The target is a TIGR04255 family protein from Kribbella.

Target sequence: MSTVPLSHDELALVVKGHFNPAIFSPAWLSKVELIGPGEYEDSEVQVISPAVAKFQCGWLECTVTQDTLQLSTTEEAEFERTRDAAAGVLRILDQTPIAALGINRFVHFPAGSLEQWHSIGDTLVPKDNWSGVLTLPGLLNLTLYGVRPDRYAGKVQVIVEPSESVQYGVKVTHNDHYDLRLVESQPVDRESAARMNYEGTGVPSSDRIPLALEILRDDFQSAIKRSNQMVNHLFKVGGIS

Starting minibinder: MLVEEVIKEGNKTIIYVVLPKKDDDGNLTLVALKFIVREDSSGTIETERQEKPIDSDLSEDGLKEKLEAFKEEVKQ

Here is the predicted structure of the unmutated complex.
Amino acid sequence: MSTVPLSHDELALVVKGHFNPAIFSPAWLSKVELIGPGEYEDSEVQVISPAVAKFQCGWLECTVTQDTLQLSTTEEAEFERTRDAAAGVLRILDQTPIAALGINRFVHFPAGSLEQWHSIGDTLVPKDNWSGVLTLPGLLNLTLYGVRPDRYAGKVQVIVEPSESVQYGVKVTHNDHYDLRLVESQPVDRESAARMNYEGTGVPSSDRIPLALEILRDDFQSAIKRSNQMVNHLFKVGGIS
Amino acid sequence: MLVEEVIKEGNKTIIYVVLPKKDDDGNLTLVALKFIVREDSSGTIETERQEKPIDSDLSEDGLKEKLEAFKEEVKQ
Repeated sequence: MSTVPLSHDELALVVKGHFNPAIFSPAWLSKVELIGPGEYEDSEVQVISPAVAKFQCGWLECTVTQDTLQLSTTEEAEFERTRDAAAGVLRILDQTPIAALGINRFVHFPAGSLEQWHSIGDTLVPKDNWSGVLTLPGLLNLTLYGVRPDRYAGKVQVIVEPSESVQYGVKVTHNDHYDLRLVESQPVDRESAARMNYEGTGVPSSDRIPLALEILRDDFQSAIKRSNQMVNHLFKVGGIS
Repeated sequence: MLVEEVIKEGNKTIIYVVLPKKDDDGNLTLVALKFIVREDSSGTIETERQEKPIDSDLSEDGLKEKLEAFKEEVKQ
């Protein structure tokens, strides 16, 4: 957990697959006991249609398209309940084709001063080799990926950019991406790692929901810890206390 | 009564739909919605919406006409 107050902290659990948005509603989530009566009574529906469902149930946001199920919250106290809701939906939809799971974290924090804000950008991307071709160069977006540190296929991706909502702010997107089509994967060679091209055990279609459920049970806290460590790393880069 | 059109453009999906909605007095009305869904590089989706009330006494053909007019009004 971060030791510096964040101005925004959001978890999004994202499943890529084949979904029917029209079946999702606050009433359905309440009926299947994935939200309580308080969340149900504190609900707001923006749209439910064959192409898209979007609604809020208290602390929980739900967005569903034909290829995406997304459950999110800005309440850190509800991160585990959000994980449980995602797992619950997948248990009910146990015949649904899925291909990927994301445990995503979105964080905004103030750097403390303009100088500290520049320090983060200049440390992450040194500007000297650009000053001959760019006047007063600045960092607008940095996207980096790494191979997963576990036996799951996929990547860990981070995006660092100026926050539009926080003075001298930094926005961090941390993406734990799991490719549910493979397990126990490793890059074949250096080129394969760069292309996210892995050897591993293929996961039959019928086993992909069980794999997603395993990840949500066993790796969720590690994913949160990784994003916390990434944010703390950026605090150190900027000298933020 | 649901009238829906979906337009897909790369990482962006635009949905035009007519849905029922209660007004502040509790009366049932209809709204035309433009709903934009965008996917970012993390696979996370974000949404935007625009809406306009429409007359609840309209036939299905009248609703389609109102939706087409709304689409022209909010076209980008």

Every structure and change in binding described here is a prediction, not a measurement.

## Mutant 1

With V6→L and E39→R, predicted binding is reduced. Position 6, on binder strand 1, only grazes target A51 with either side chain. On strand 3, E39 forms a salt bridge with target K16 while lying near the acidic D67. Arginine reverses this, pairing with D67 and hydrogen bonding to target T68 but pressing a positive charge against K16. Binder G43 also loses its backbone hydrogen bond to K16. Disturbing that lysine is the likelier cost, though the edits are not separated. The starting design remains the template, the best design so far, on which each mutant is built and judged.

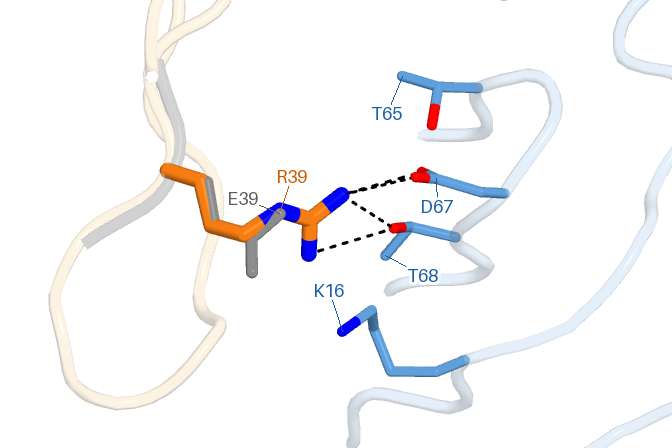
E39→R beside target K16, T65, D67 and T68, with the old side chain gray, the new one orange and target residues blue. Only one of the repeated predictions is pictured each time, with dashes for its possible hydrogen bonds; the text follows the consensus of the predictions, so the two can differ.

## Mutant 2

L2→M leaves predicted binding unchanged. Neither side chain at this strand 1 position makes lasting contact with the target, and the edit is dropped.

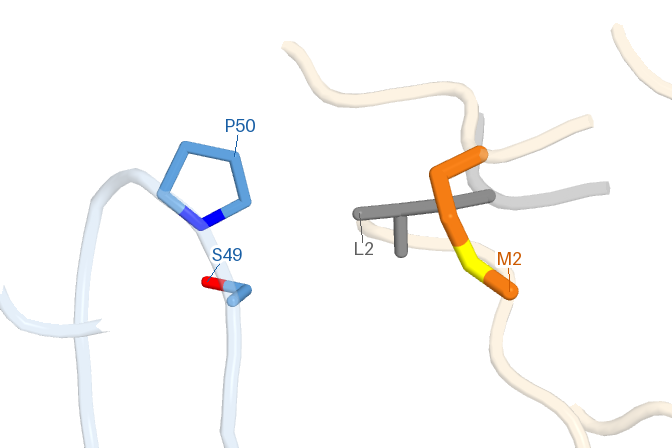
L2→M with target S49 and P50.

## Mutant 3

Computed binding goes down sharply with E4→D and E39→H, and both are discarded. On strand 1, E4 hydrogen bonds to target S49 and the backbone of A51; aspartate, one carbon shorter, keeps neither bond. H39 retains a hydrogen bond to target K16, but no salt bridge. Binder I15 also loses its packing on target A51, and binder S42 its backbone bond to target N104. Weakening separate sites at once may explain the size of the loss.

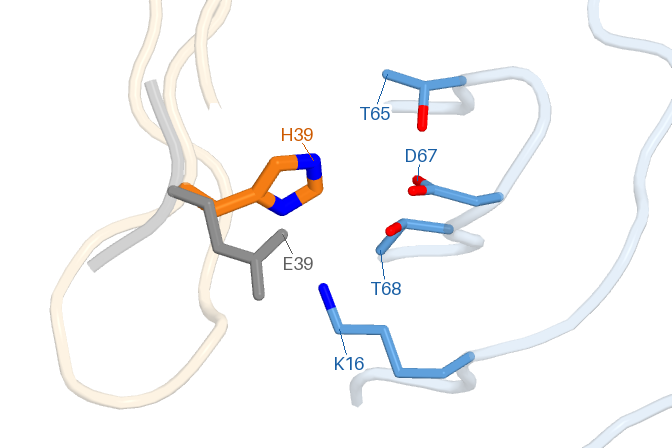
E39→H with target K16, T65, D67 and T68.

## Mutant 4

R49→G is predicted to stabilize the complex. The arginine, on binder strand 4, only brushes target Q46, and glycine makes no steady contact. Elsewhere, binder K21 gains a hydrogen bond to the Q46 backbone, while binder T47 stops packing on target K54. Removing a long side chain may let its neighbors settle differently. This mutant becomes the template.

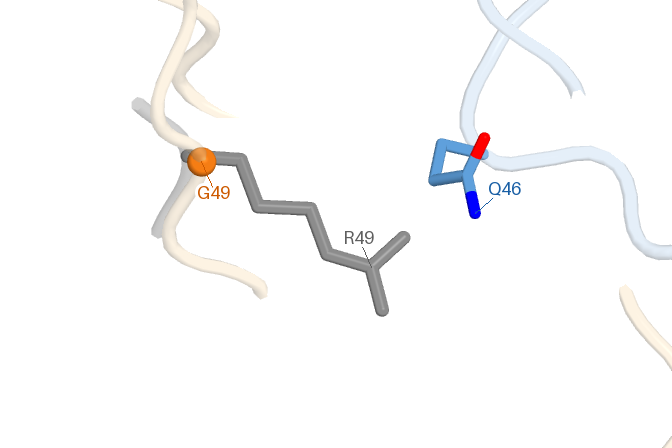
R49→G with target Q46.

## Mutant 5

E65→K makes no difference to computed binding. This charge reversal lies on the binder's helix, where neither residue engages the target. The template stays.

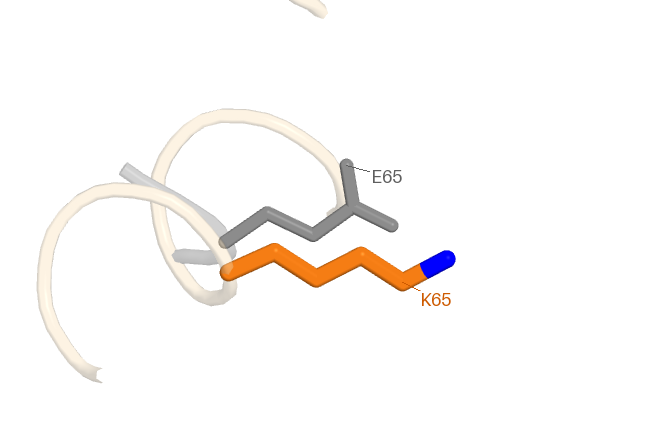
E65→K, with no target residue close enough to draw.

## Mutant 6

Together, E4→K and F35→D are predicted to destabilize the complex severely, and are not kept. No reliable bound arrangement emerges, so only the old contacts can guide us. Lysine cannot accept the hydrogen bonds that E4 takes from target S49 and A51. On strand 3, F35 lies against target V47, V52 and K54, a largely nonpolar patch where aspartate would be costly to bury. Either edit, or both, could be responsible.

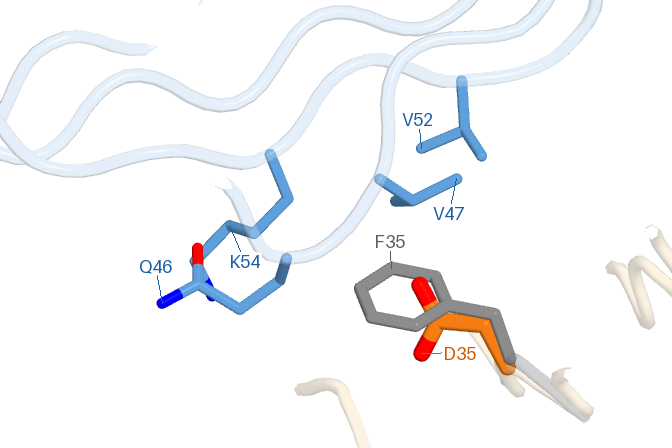
F35→D laid onto the earlier design's pose, with target Q46, V47, V52 and K54.

## Mutant 7

Predicted binding is unchanged by E46→R and F70→Y. On strand 4, E46 scarcely reaches target K171, whereas arginine forms a salt bridge with target E10. Helix position 70 has no steady target contact either way. A new charge pair evidently need not bring a net gain, and neither edit is retained here.

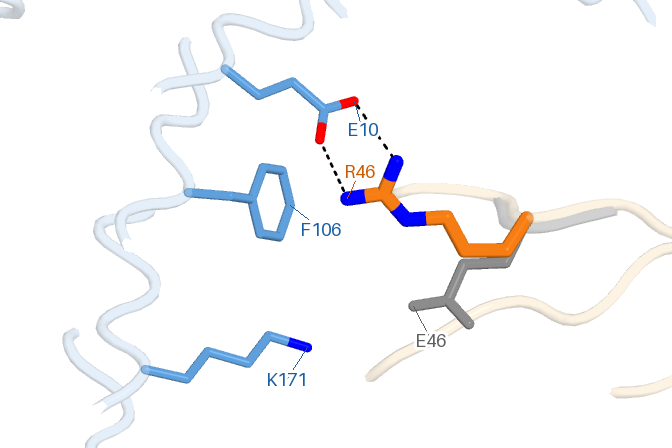
E46→R with target E10, F106 and K171.

## Mutant 8

With T44→V, computed binding holds level. This strand 4 threonine hydrogen bonds to target N104 and rests on F106; valine, similar in shape but lacking the hydroxyl, packs against both. Binder S42 gains a hydrogen bond to target Q157, while binder I45 loses packing on target Q70. The hydroxyl seems dispensable, but the template keeps it.

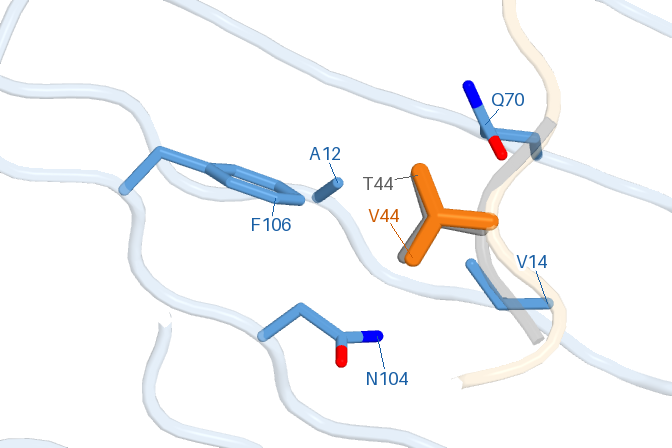
T44→V with target A12, V14, Q70, N104 and F106.

## Mutant 9

I45→V neither raises nor lowers predicted binding. Like isoleucine, valine at this strand 4 position sits against target T63, T68 and Q70 and makes a backbone hydrogen bond to Q70. The extra carbon appears to add little, and the template stands.

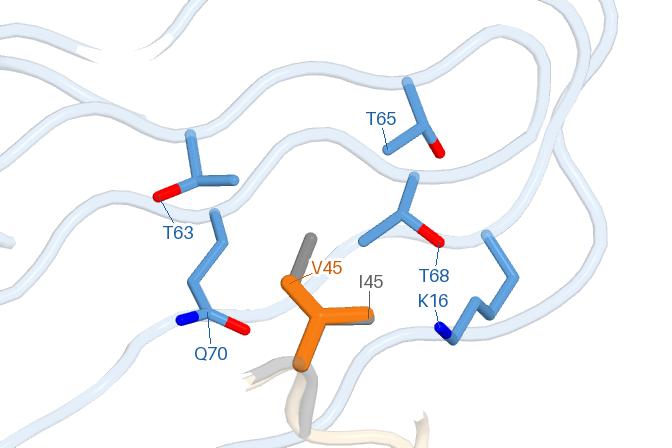
I45→V with target K16, T63, T65, T68 and Q70.

## Mutant 10

K8→A has no clear effect on predicted binding and is set aside. Neither residue at this strand 1 position holds on to the target. Binder I45 loses its packing on target Q70, apparently without cost.

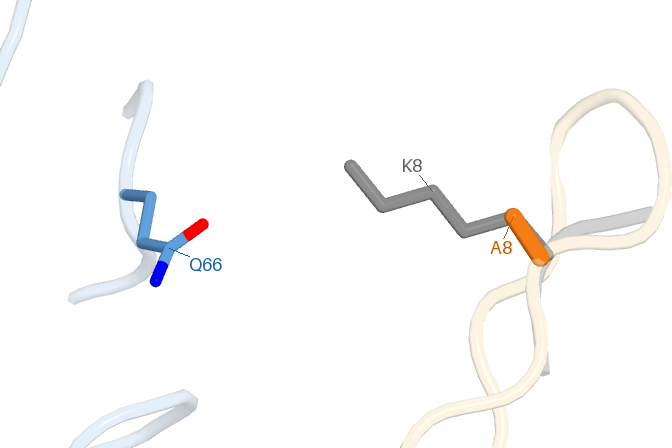
K8→A with target Q66.

## Mutant 11

Combining E4→S and S42→Y leaves computed binding where it was. Serine gives up the hydrogen bonds from E4 to target S49 and A51. In a binder loop, S42 touches target N175, whereas the larger tyrosine lies against F106, I159 and T173. Binder M1, V37 and T44 also gain packing, although T44 loses its hydrogen bond to target N104. New nonpolar contact may offset the lost bonds; at least in this combination, E4 is replaceable. Neither edit is carried forward.

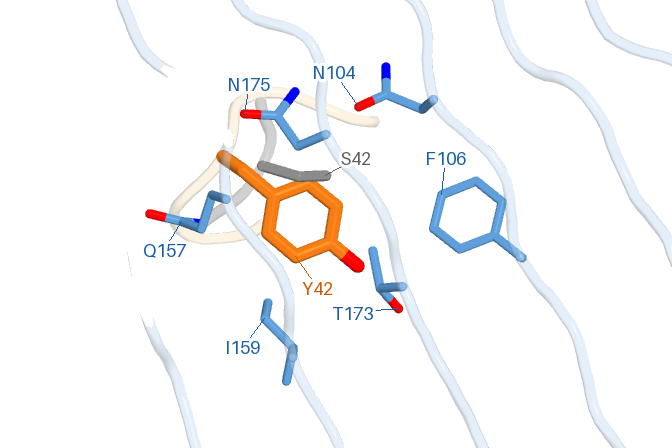
S42→Y with target N104, F106, Q157, I159, T173 and N175.

## Mutant 12

After I45→N, predicted binding is unchanged. The polar side chain loses isoleucine's packing on target T63, T68 and Q70, but the backbone bond to Q70 survives. Binder T44 now touches target V14, and binder E46 pairs with target K171, perhaps compensating. The template keeps isoleucine.

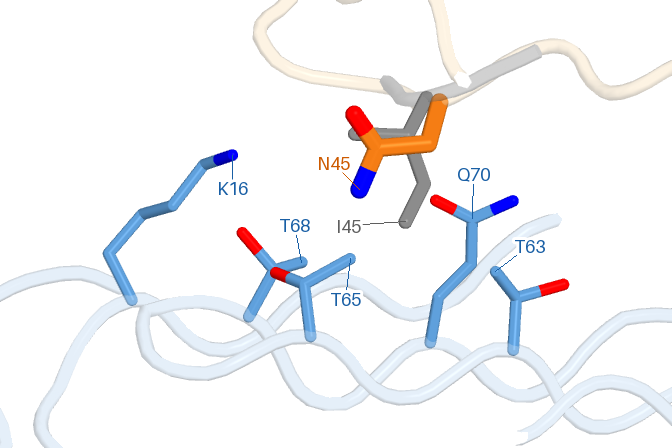
I45→N with target K16, T63, T65, T68 and Q70.

## Mutant 13

S41→A is predicted neither to stabilize nor to destabilize the complex. This binder loop serine only skims target Q157 and I159. With alanine, the backbone hydrogen bonds to Q157, while binder I45 loses packing on target Q70. The edit is not adopted.

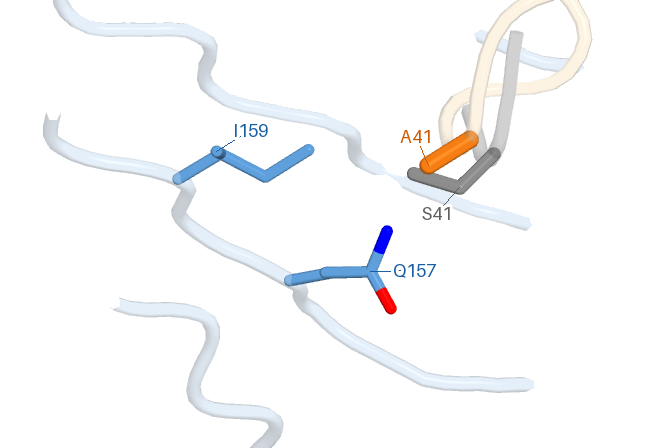
S41→A with target Q157 and I159.

## Mutant 14

Computed binding stays the same with S41→V. Although bulkier and more hydrophobic, valine makes the same glancing contact with target Q157 and I159, so it seems to bury little more surface. Serine remains.

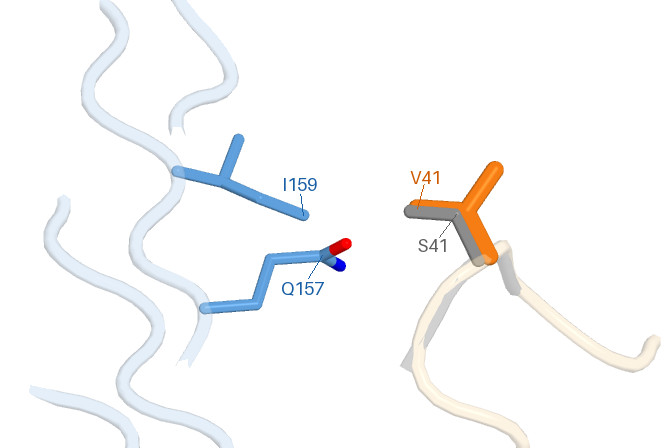
S41→V with target Q157 and I159.

## Mutant 15

F35→L with T44→V gives no change in predicted binding, so the template stays. Leucine keeps contact with target V52 but loses the ring's reach to V47 and K54; binder T47 now packs on K54. V44 again rests on target N104 and F106, and binder S42 again bonds to target Q157. Position 35 thus appears to tolerate a smaller hydrophobic residue.

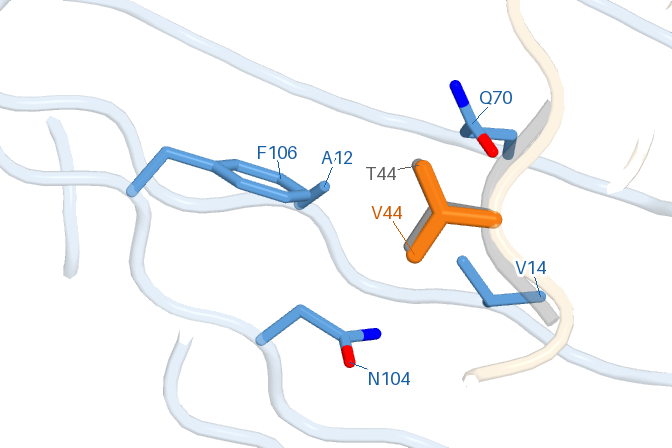
T44→V with target A12, V14, Q70, N104 and F106.

## Mutant 16

E39→F lowers computed binding and is dropped. The ring packs on target T68 and removes the like-charge pairing with D67, but forfeits the salt bridge to K16. This edit stands alone, and all three replacements of E39 lose that bridge in mutants predicted to bind less well. Pairing with K16 therefore seems worth the discomfort of sitting near D67.

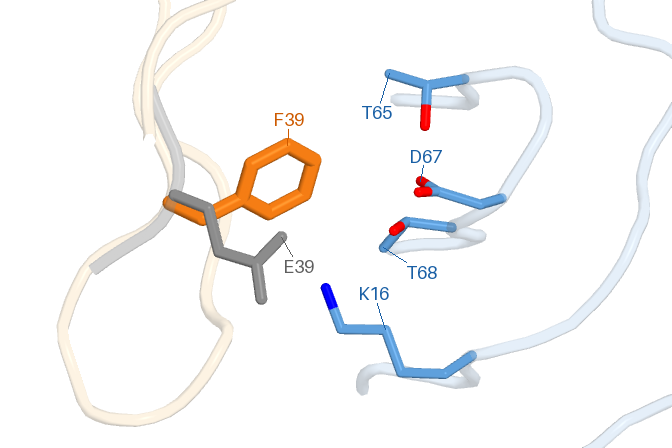
E39→F with target K16, T65, D67 and T68.

## Mutant 17

Predicted binding is unaffected by S41→A and I45→S, and neither is kept. A41 again makes a backbone bond to target Q157. S45 sheds isoleucine's packing but preserves the backbone bond to target Q70, while binder V37 and T44 pick up target T65 and V14, respectively. Every variant at 45 retains that bond, suggesting that the backbone matters more here than the side chain.

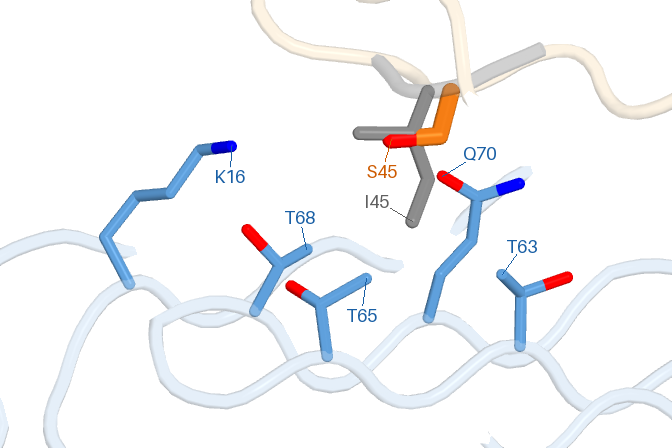
I45→S with target K16, T63, T65, T68 and Q70.

## Mutant 18

With L33→M and E46→R, predicted binding is improved, and both edits enter the template. On strand 3, methionine lies against target V47, as leucine did, and R46 again pairs with target E10. Binder E4 gains packing on target P50, binder V37 on target T65, and binder F35 shifts from target V52 toward Q46. The same salt bridge brought no gain in mutant 7, so flexible methionine may help the surrounding residues fit, alone or together with R46. L33→M is never tested by itself, so credit belongs to the pair.

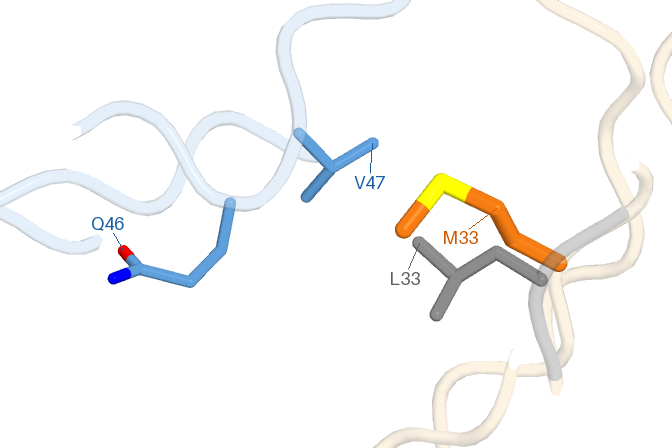
L33→M with target Q46 and V47.

## What the target wants

The best design is mutant 18, carrying L33→M, E46→R and R49→G. It has a confidently modelled interface, and its predicted binding is greatly improved over the start.

Final sequence: MLVEEVIKEGNKTIIYVVLPKKDDDGNLTLVAMKFIVREDSSGTIRTEGQEKPIDSDLSEDGLKEKLEAFKEEVKQ

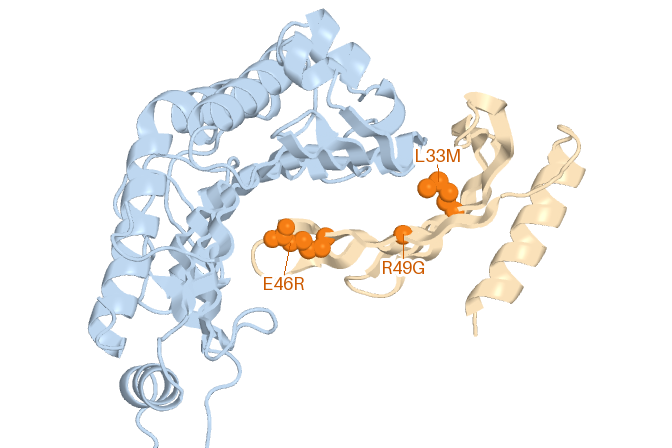
The final complex, with the target pale blue, the binder pale orange and side chains that differ from the start as orange spheres.

The predictions favor an acidic residue at binder position 39, facing target K16. They also favor hydrophobic side chains at binder 33 and 35, covering the patch around target V47. Binder I15 packs on target A51 and V52 and binder T47 hydrogen bonds to target K54, though neither is varied. Glutamate suits binder position 4, reaching target S49 and A51, although serine is tolerated alongside Y42.

Binder residues 41 to 45 supply backbone hydrogen bonds to target Q157, N104, K16 and Q70, and the side chains tested there are forgiving: threonine or valine serves at 44, and nonpolar or polar residues at 45. Farther along, the predictions favor glycine over arginine at 49, and arginine at 46, facing target E10, when combined with M33.

The changes to avoid are a basic or aromatic residue at 39, particularly histidine with aspartate at 4, and aspartate at 35 combined with lysine at 4. Edits at binder positions that do not touch the target offer no predicted gain.